Side-chain changes in a nanobody against a Bacteroides DUF2141 protein

The starting design is a nanobody (VHH) modelled with all three CDR loops against the strands and neighbouring loops of a DUF2141 domain-containing protein from an unclassified Bacteroides. Nothing here is measured: every structure and every effect on binding is computed.

Target: MSGQSATLTIEITKIRFEKGWIRLGLYNHPDQFPVNPSRTYDFRKTSLKDGMMEIILDDILPGTYAISLLDDVNGNDQMDYKLVKIPGEGFGFSNNIKPGLKHPPYDQCSFLIPEGQYRIRIEMQYFGKKT

Starting design: QVQLVESGGGLVQAGGSLRLSCAASGSISSALRMGWYRQAPGKQRELVAAIAILGVTRYADSVKGRFTLSRDNAKNTVYLQMNSLKPEDTAVYYCNVLFSDEYWGQGTQVTVSS

A model of the two together, with the target as the first chain:
């Protein structure tokens, strides 16, 4: 271990709901994205300010990654399953790519994390709940 | 546009098993969420099981431990394995997939007799 290490700071913006968790998946292989992350991280929304939250990931090996985010408003399993609509869920992807039907978004979501400090911004997006 | 076709429903005795399949006309590998809902006569449609990105899964409390959701991205298919079926599980089961838009199948009837 020659000391290759990265620290990734992720600024998440446009978070619509103050309750629940931000769930983060870190992916280093296309076959895993966006369902089976290499690492998962759960962050309670205790530091939310004006729809913004920072997440810091330490001890990252420099390399190519993709990130997916889930705004899990009901993360403690008390969702009312009798409702026709699931409460608003937010999704975010590195490079702010919106998912599509034609090909997996990994290639478009991937980015290089260099050694040392690195910072990215991911915008939360909300689907299926627009009126 | 994605078309979803459910299969595997039918009549089964209480305690029995069924496996529902939902074949998609296109890739589901980048879907935000996919799963199954059900609607019994006179009731509102309810979530049965779903899997979202990050591998986040959810099951209705009434089916936990009895139903298992799985997916096969190579076949663009979502499965619901239903074990230890009860008369209360009788409903039309709908496949659901979320991308930017939400897609639904036409439903498959499951009837559990006592």
């Amino acid at each position: 271990m020659s000391g290759q290490s990265a620290t990734l700071t992720i600024e998440i913006t446009k978070i619509r709901f103050e309750k629940g968790w931000i769930r983060l998946g870190l992916y280093n292989h296309p076959d895993q994205f966006p369902v089976n992350p290499s690492r998962t991280y759960d962050f309670r929304k205790t530091s939310l300010k004006d729809g913004m939250m920072e997440i810091i990931l330490d001890d990252i090996l420099p390399g190519t990654y993709a990130i997916s985010l889930l705004d899990d408003v009901n993360g403690n399993d008390q969702m009312d399953y009798k409702l026709v609509k699931i409460p608003g869920e937010g999704f975010g992807f590195s490079n702010n790519i919106k998912p599509g039907l034609k090909h997996p978004p990994y290639d478009q979501c991937s980015f290089l994390i260099p050694e040392g400090q690195y910072r990215i911004r991911i915008e939360m997006q909300y689907f299926g709940k627009k009126t | 546009q994605v078309q979803l076709v459910e299969s595997g429903g039918g009549l089964v005795q209480a305690g029995g098993s069924l496996r529902l399949s939902c074949a998609a006309s296109g890739s589901i590998s980048s879907a935000l969420r996919m799963g199954w809902y059900r609607q019994a006569p006179g009731k509102q449609r309810e979530l049965v099981a779903a899997i979202a990105i990050l591998g986040v899964t959810r099951y209705a409390d009434s089916v936990k431990g009895r139903f298992t959701l799985s997916r096969d991205n190579a076949k663009n298919t979502v499965y619901l394995q239903m074990n230890s079926l009860k008369p209360e599980d009788t409903a039309v089961y709908y496949c659901n997939v979320l991308f930017s838009d939400e897609y639904w199948g036409q439903g498959t009837q499951v009837t559990v007799s006592s």

Residues are numbered sequentially along each chain, without an antibody scheme. Much of the interface is hydrophobic. Binder Leu32 in CDR1, Ile53 in CDR2 and Leu98 in CDR3 gather around target Phe91, and the first two also reach target Phe93. Binder Leu54 lies against target Arg23, Leu24, Gly25 and Pro37, while binder Phe99 meets target Leu101. The binder's Arg33 and Arg58 form salt bridges with target Glu89 and Asp72, respectively. Each mutant is made from the best design so far, called the parent.

Following two changes, phenylalanine in place of Arg33 and asparagine in place of Leu54, the target is predicted to be bound worse than by the parent. The mutant cannot be placed reliably on the target. One change removes the charge facing target Glu89, and the other makes a packing side chain polar, so either could be responsible.

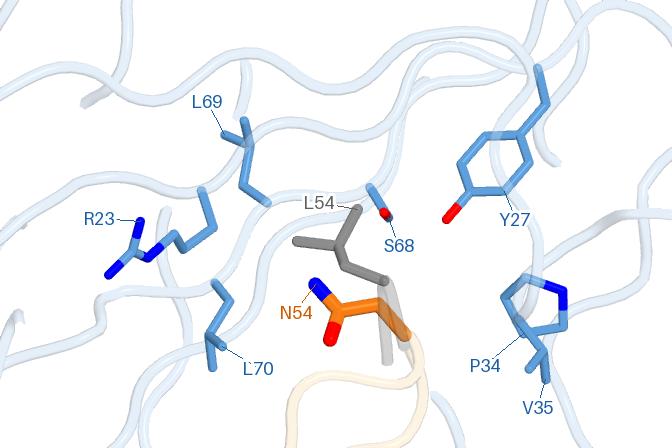
Asparagine (orange) in place of binder Leu54 (gray), with target residues in blue, including Arg23, Pro34 and Leu70. Only one of the repeated predictions is pictured each time, with dashes for its possible hydrogen bonds; only those that persist from model to model count as bonds in the text.

In silico, tryptophan in place of Tyr59 should leave affinity about the same. This CDR2 tyrosine only grazes target Tyr81, and tryptophan finds no lasting partner. Elsewhere, backbone hydrogen bonds to target Pro34 and Val35 disappear while binder Ser30 gains contact with target His103. The parent stays.

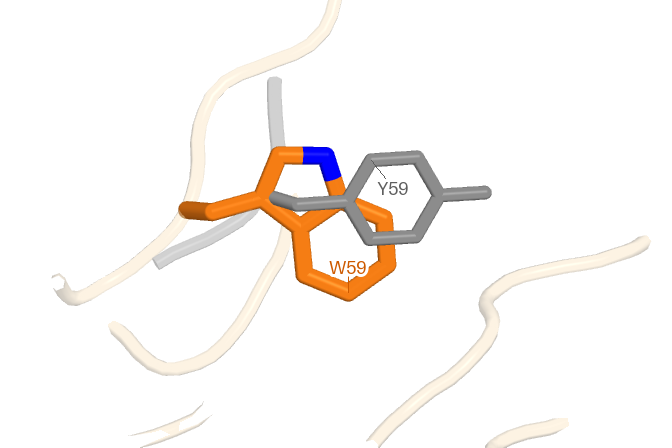
Tryptophan in place of binder Tyr59, with no target residue near enough to draw.

Glycine in place of Ser27 and phenylalanine in place of Leu54 leave predicted binding roughly flat, and neither is kept. Position 27 in CDR1 makes no stable contact either way. The new ring keeps leucine's packing partners and adds target Ser68 and Leu70, which suggests room for a larger hydrophobic group.

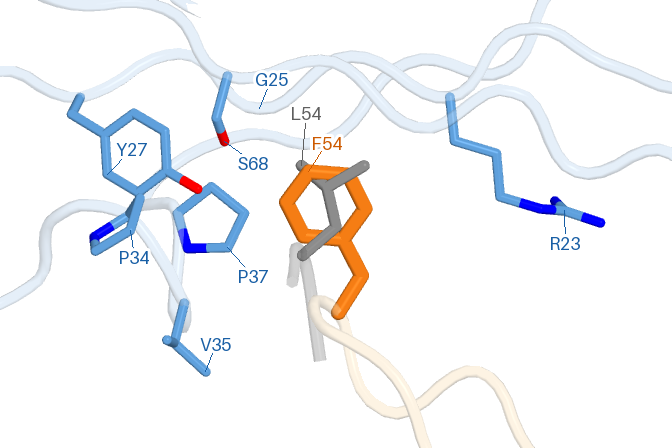
Phenylalanine in place of binder Leu54, near target Arg23, Gly25, Pro37 and Ser68.

What happens with arginine in place of Leu54 and tyrosine in place of Phe99 is that computed binding falls sharply. No trustworthy pose emerges. A positive charge beside target Arg23 is a plausible cause, although the hydroxyl added near target Leu101 may also matter.

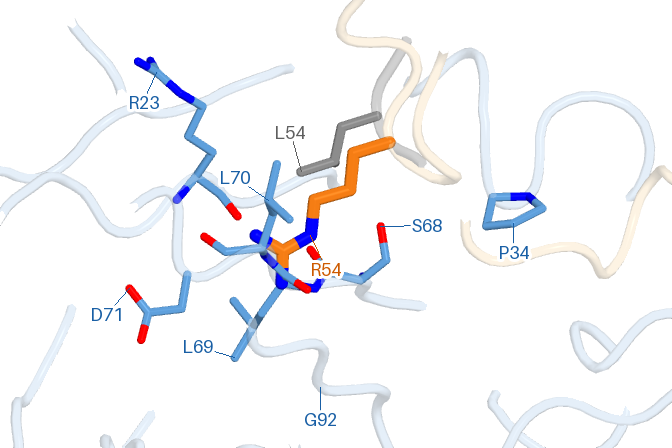
Arginine in place of binder Leu54, overlaid on the parent's pose, near target Arg23, Ser68 and Leu70.

With glutamate in place of Leu32 and alanine in place of Gly55, the target is expected to be engaged far worse than by the parent. The binding geometry is again uncertain. Glutamate would bring a charge among target Phe91, Phe93 and Phe127, where shedding water is probably costly. Alanine might also strain the backbone where glycine hydrogen-bonds to target Val35.

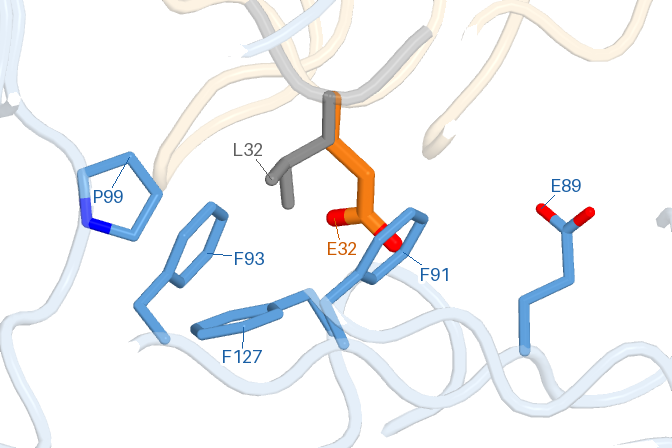
Glutamate in place of binder Leu32, overlaid on the parent's pose, near target Phe91, Phe93 and Phe127.

Following a pair of CDR1 changes, threonine in place of Ser30 and tyrosine in place of Arg33, modelled binding is worse than the parent's, with no dependable pose. Ser30 only skims the target's loops, whereas Arg33 pairs with target Glu89. Both mutants that put an aromatic ring at 33 lose ground, which implicates the salt bridge without isolating it.

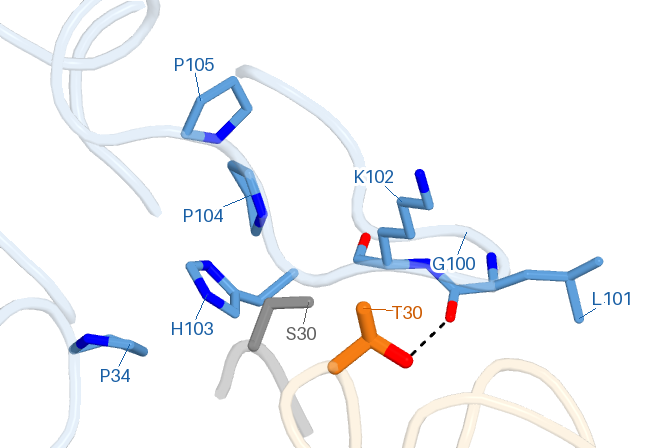
Threonine in place of binder Ser30, near target Pro34, His103 and Pro104.

By calculation, methionine in place of Tyr59 should make little difference to affinity. The faint contact with target Tyr81 goes, and CDR2 rearranges some backbone hydrogen bonds. The tyrosine appears to contribute little, and the parent is retained.

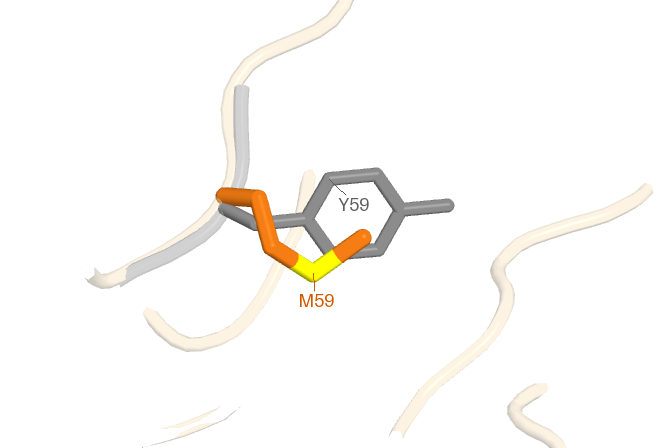
Methionine in place of binder Tyr59, with the parent overlaid on the new pose and no target residue near enough to draw.

Phenylalanine in place of Leu32 and isoleucine in place of Leu98 send predicted binding far below the parent's. Both leucines rest on target Phe91, and the mutant has no convincing pose. Since both replacements are hydrophobic, the likely problem is shape: a bulkier ring at 32, an earlier branch at 98, or both.

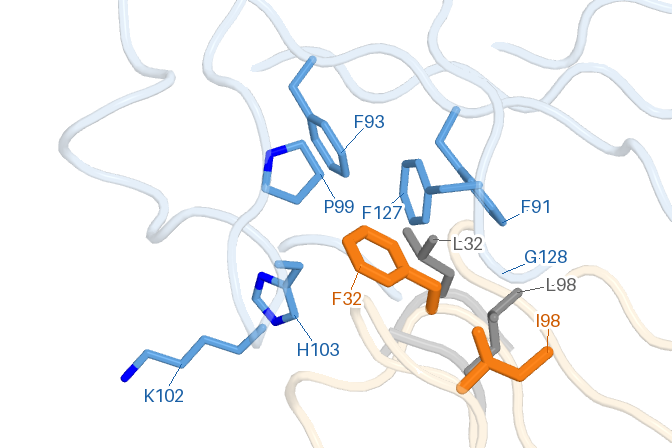
Phenylalanine in place of binder Leu32 and isoleucine in place of binder Leu98, near target Phe91, Phe93 and Phe127.

What happens with leucine in place of Ala52 and methionine in place of Tyr59 is that computed binding goes up. The short alanine in CDR2 makes no sustained contact, but leucine reaches target Leu70 and Glu89, plausibly filling unused space. Met59 only brushes target Met79 and is neutral on its own, so Leu52 probably supplies the gain. This mutant, with both changes, becomes the parent.

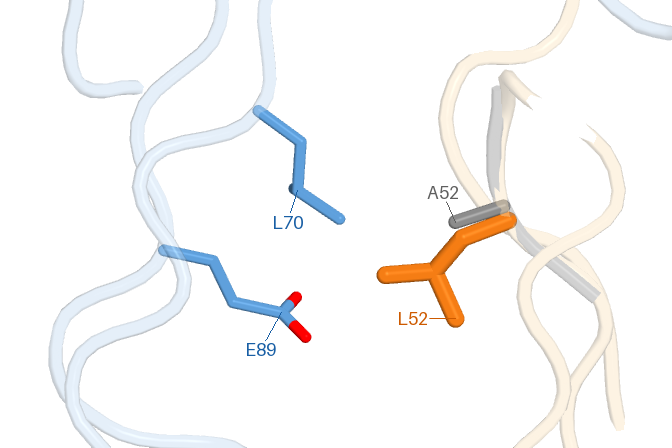
Leucine in place of binder Ala52, beside target Leu70 and Glu89.

With glycine in place of Ser100, the target is predicted to be engaged far better than by the parent. Neither residue at this CDR3 position makes much contact itself. However, neighbouring binder Asp101 now forms a backbone hydrogen bond with target Gly100 and lies against both that glycine and target Leu101, although binder Leu32 and Phe99 lose some packing. Glycine's small size and backbone freedom may let the two loops settle together. The change is carried forward.

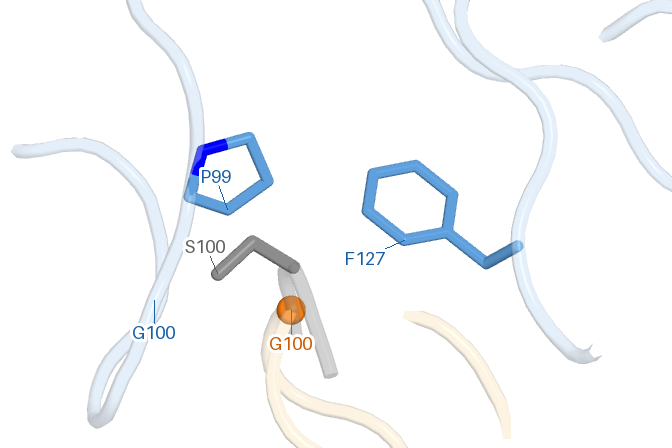
Glycine in place of binder Ser100, near target Pro99, Gly100 and Phe127.

Following three changes, alanine in place of Ser29, glutamate in place of Leu52 and arginine in place of binder Gly100, expected binding is far worse than the parent's, and the pose shifts. Glu52 sits close to target Glu89, where like charges should repel. Arg100 reaches target Phe127 but gives up glycine's flexibility, while position 29 remains peripheral. Their separate costs are unknown.

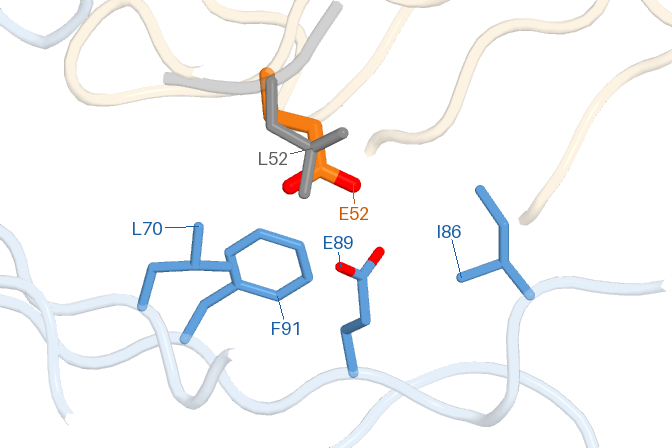
Glutamate in place of binder Leu52, near target Leu70, Ile86, Glu89 and Phe91.

In silico, phenylalanine in place of Tyr103 should not appreciably alter affinity. Without its hydroxyl, this CDR3 ring rests on target Leu101, which tyrosine hardly reaches, and binder Phe99 regains the same partner. A salt bridge from binder Arg58 to target Glu89 is lost, perhaps offsetting this. The parent stays.

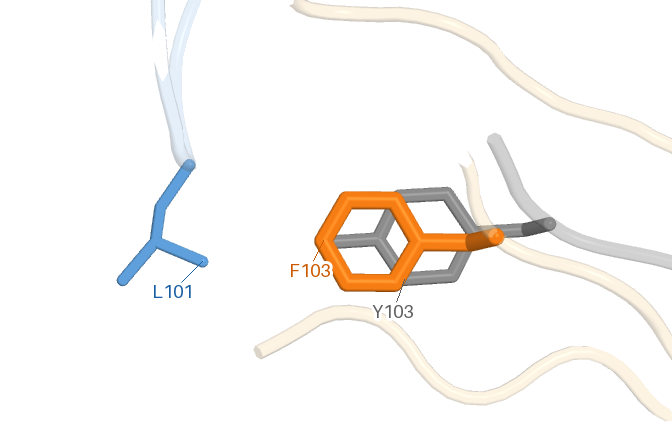
Phenylalanine in place of binder Tyr103, beside target Leu101.

Glutamine in place of Ser30, methionine in place of Leu54 and phenylalanine in place of Tyr103 bring predicted binding up. Where serine simply lies against target His103, the longer glutamine also hydrogen-bonds to it and to the backbone of target Phe33. Flexible Met54 keeps contact with target Arg23, Val35 and Pro37, trades target Leu24 for Leu69 and Leu70, and adds a hydrogen bond from its backbone to Arg23. Phe103 again meets target Leu101. Because that change is neutral alone, the gain probably involves Gln30, Met54 or both. All three pass into the new parent.

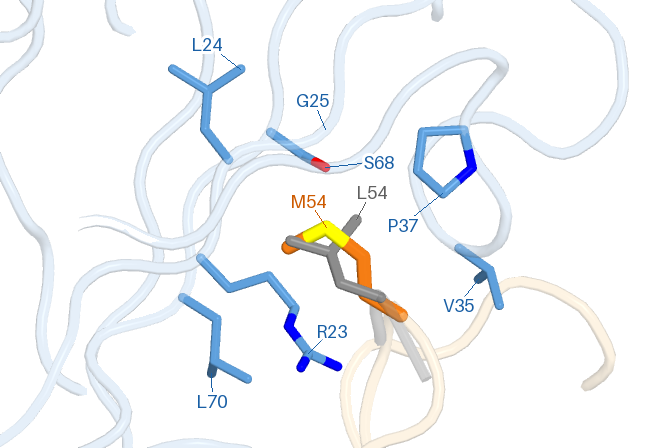
Methionine in place of binder Leu54, near target Arg23, Val35, Pro37 and Leu70.

What happens with leucine in place of Ala31 and histidine in place of Met59 is that modelled binding drops steeply. The old residues only graze target Val35 and Tyr81, respectively, and the new ones hold no stable contact. Binder Asp101 loses its packing against target Gly100, but the contacts do not explain so large a loss.

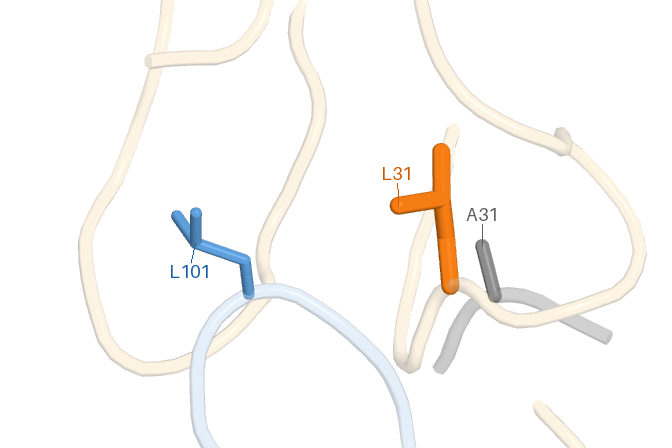
Leucine in place of binder Ala31, with target Leu101.

With valine in place of Leu32, the target is predicted to be engaged far worse than by the parent. Valine still touches target Phe91 and Phe93 and even adds Pro104, so the contacts alone give no explanation. The shorter, beta-branched side chain may fit the aromatic surface less closely or alter the CDR1 backbone.

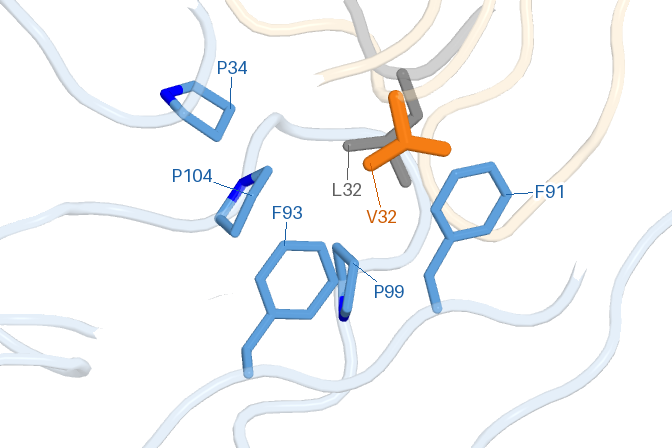
Valine in place of binder Leu32, near target Phe91, Phe93 and Pro104.

The best design overall carries Gln30, Leu52, Met54, Met59, Gly100 and Phe103. It is predicted to bind far better than the starting design, and its interface is modelled with confidence.

Final design: QVQLVESGGGLVQAGGSLRLSCAASGSISQALRMGWYRQAPGKQRELVAAILIMGVTRMADSVKGRFTLSRDNAKNTVYLQMNSLKPEDTAVYYCNVLFGDEFWGQGTQVTVSS

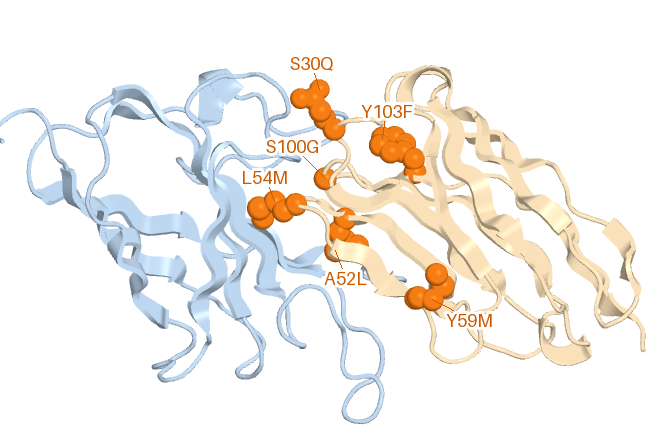
The final complex, with the target pale blue, the binder pale orange and the side chains that differ from the start as orange spheres.

The predictions favor a closely fitted hydrophobic centre: binder Leu32, Ile53 and Leu98 around target Phe91, and binder Leu52, Met54 and Val56 around target Leu70. Position 32 does best with leucine, while 54 appears to accept several sizeable nonpolar side chains. Around this centre, they favor arginines at 33 and 58 facing target Glu89 and Asp72, and a long hydrogen-bonding side chain at 30. In CDR3 they favor glycine at 100, with the backbone of Asp101 bonded to target Gly100 and aromatic rings at 99 and 103 beside target Leu101.

The clearest change to avoid is valine at 32. Mutants with several changes also argue, less directly, against a charge or a ring at 32, an aromatic residue at 33, a negative charge at 52, a polar or charged side chain at 54, arginine at 100, and leucine at 31 together with histidine at 59.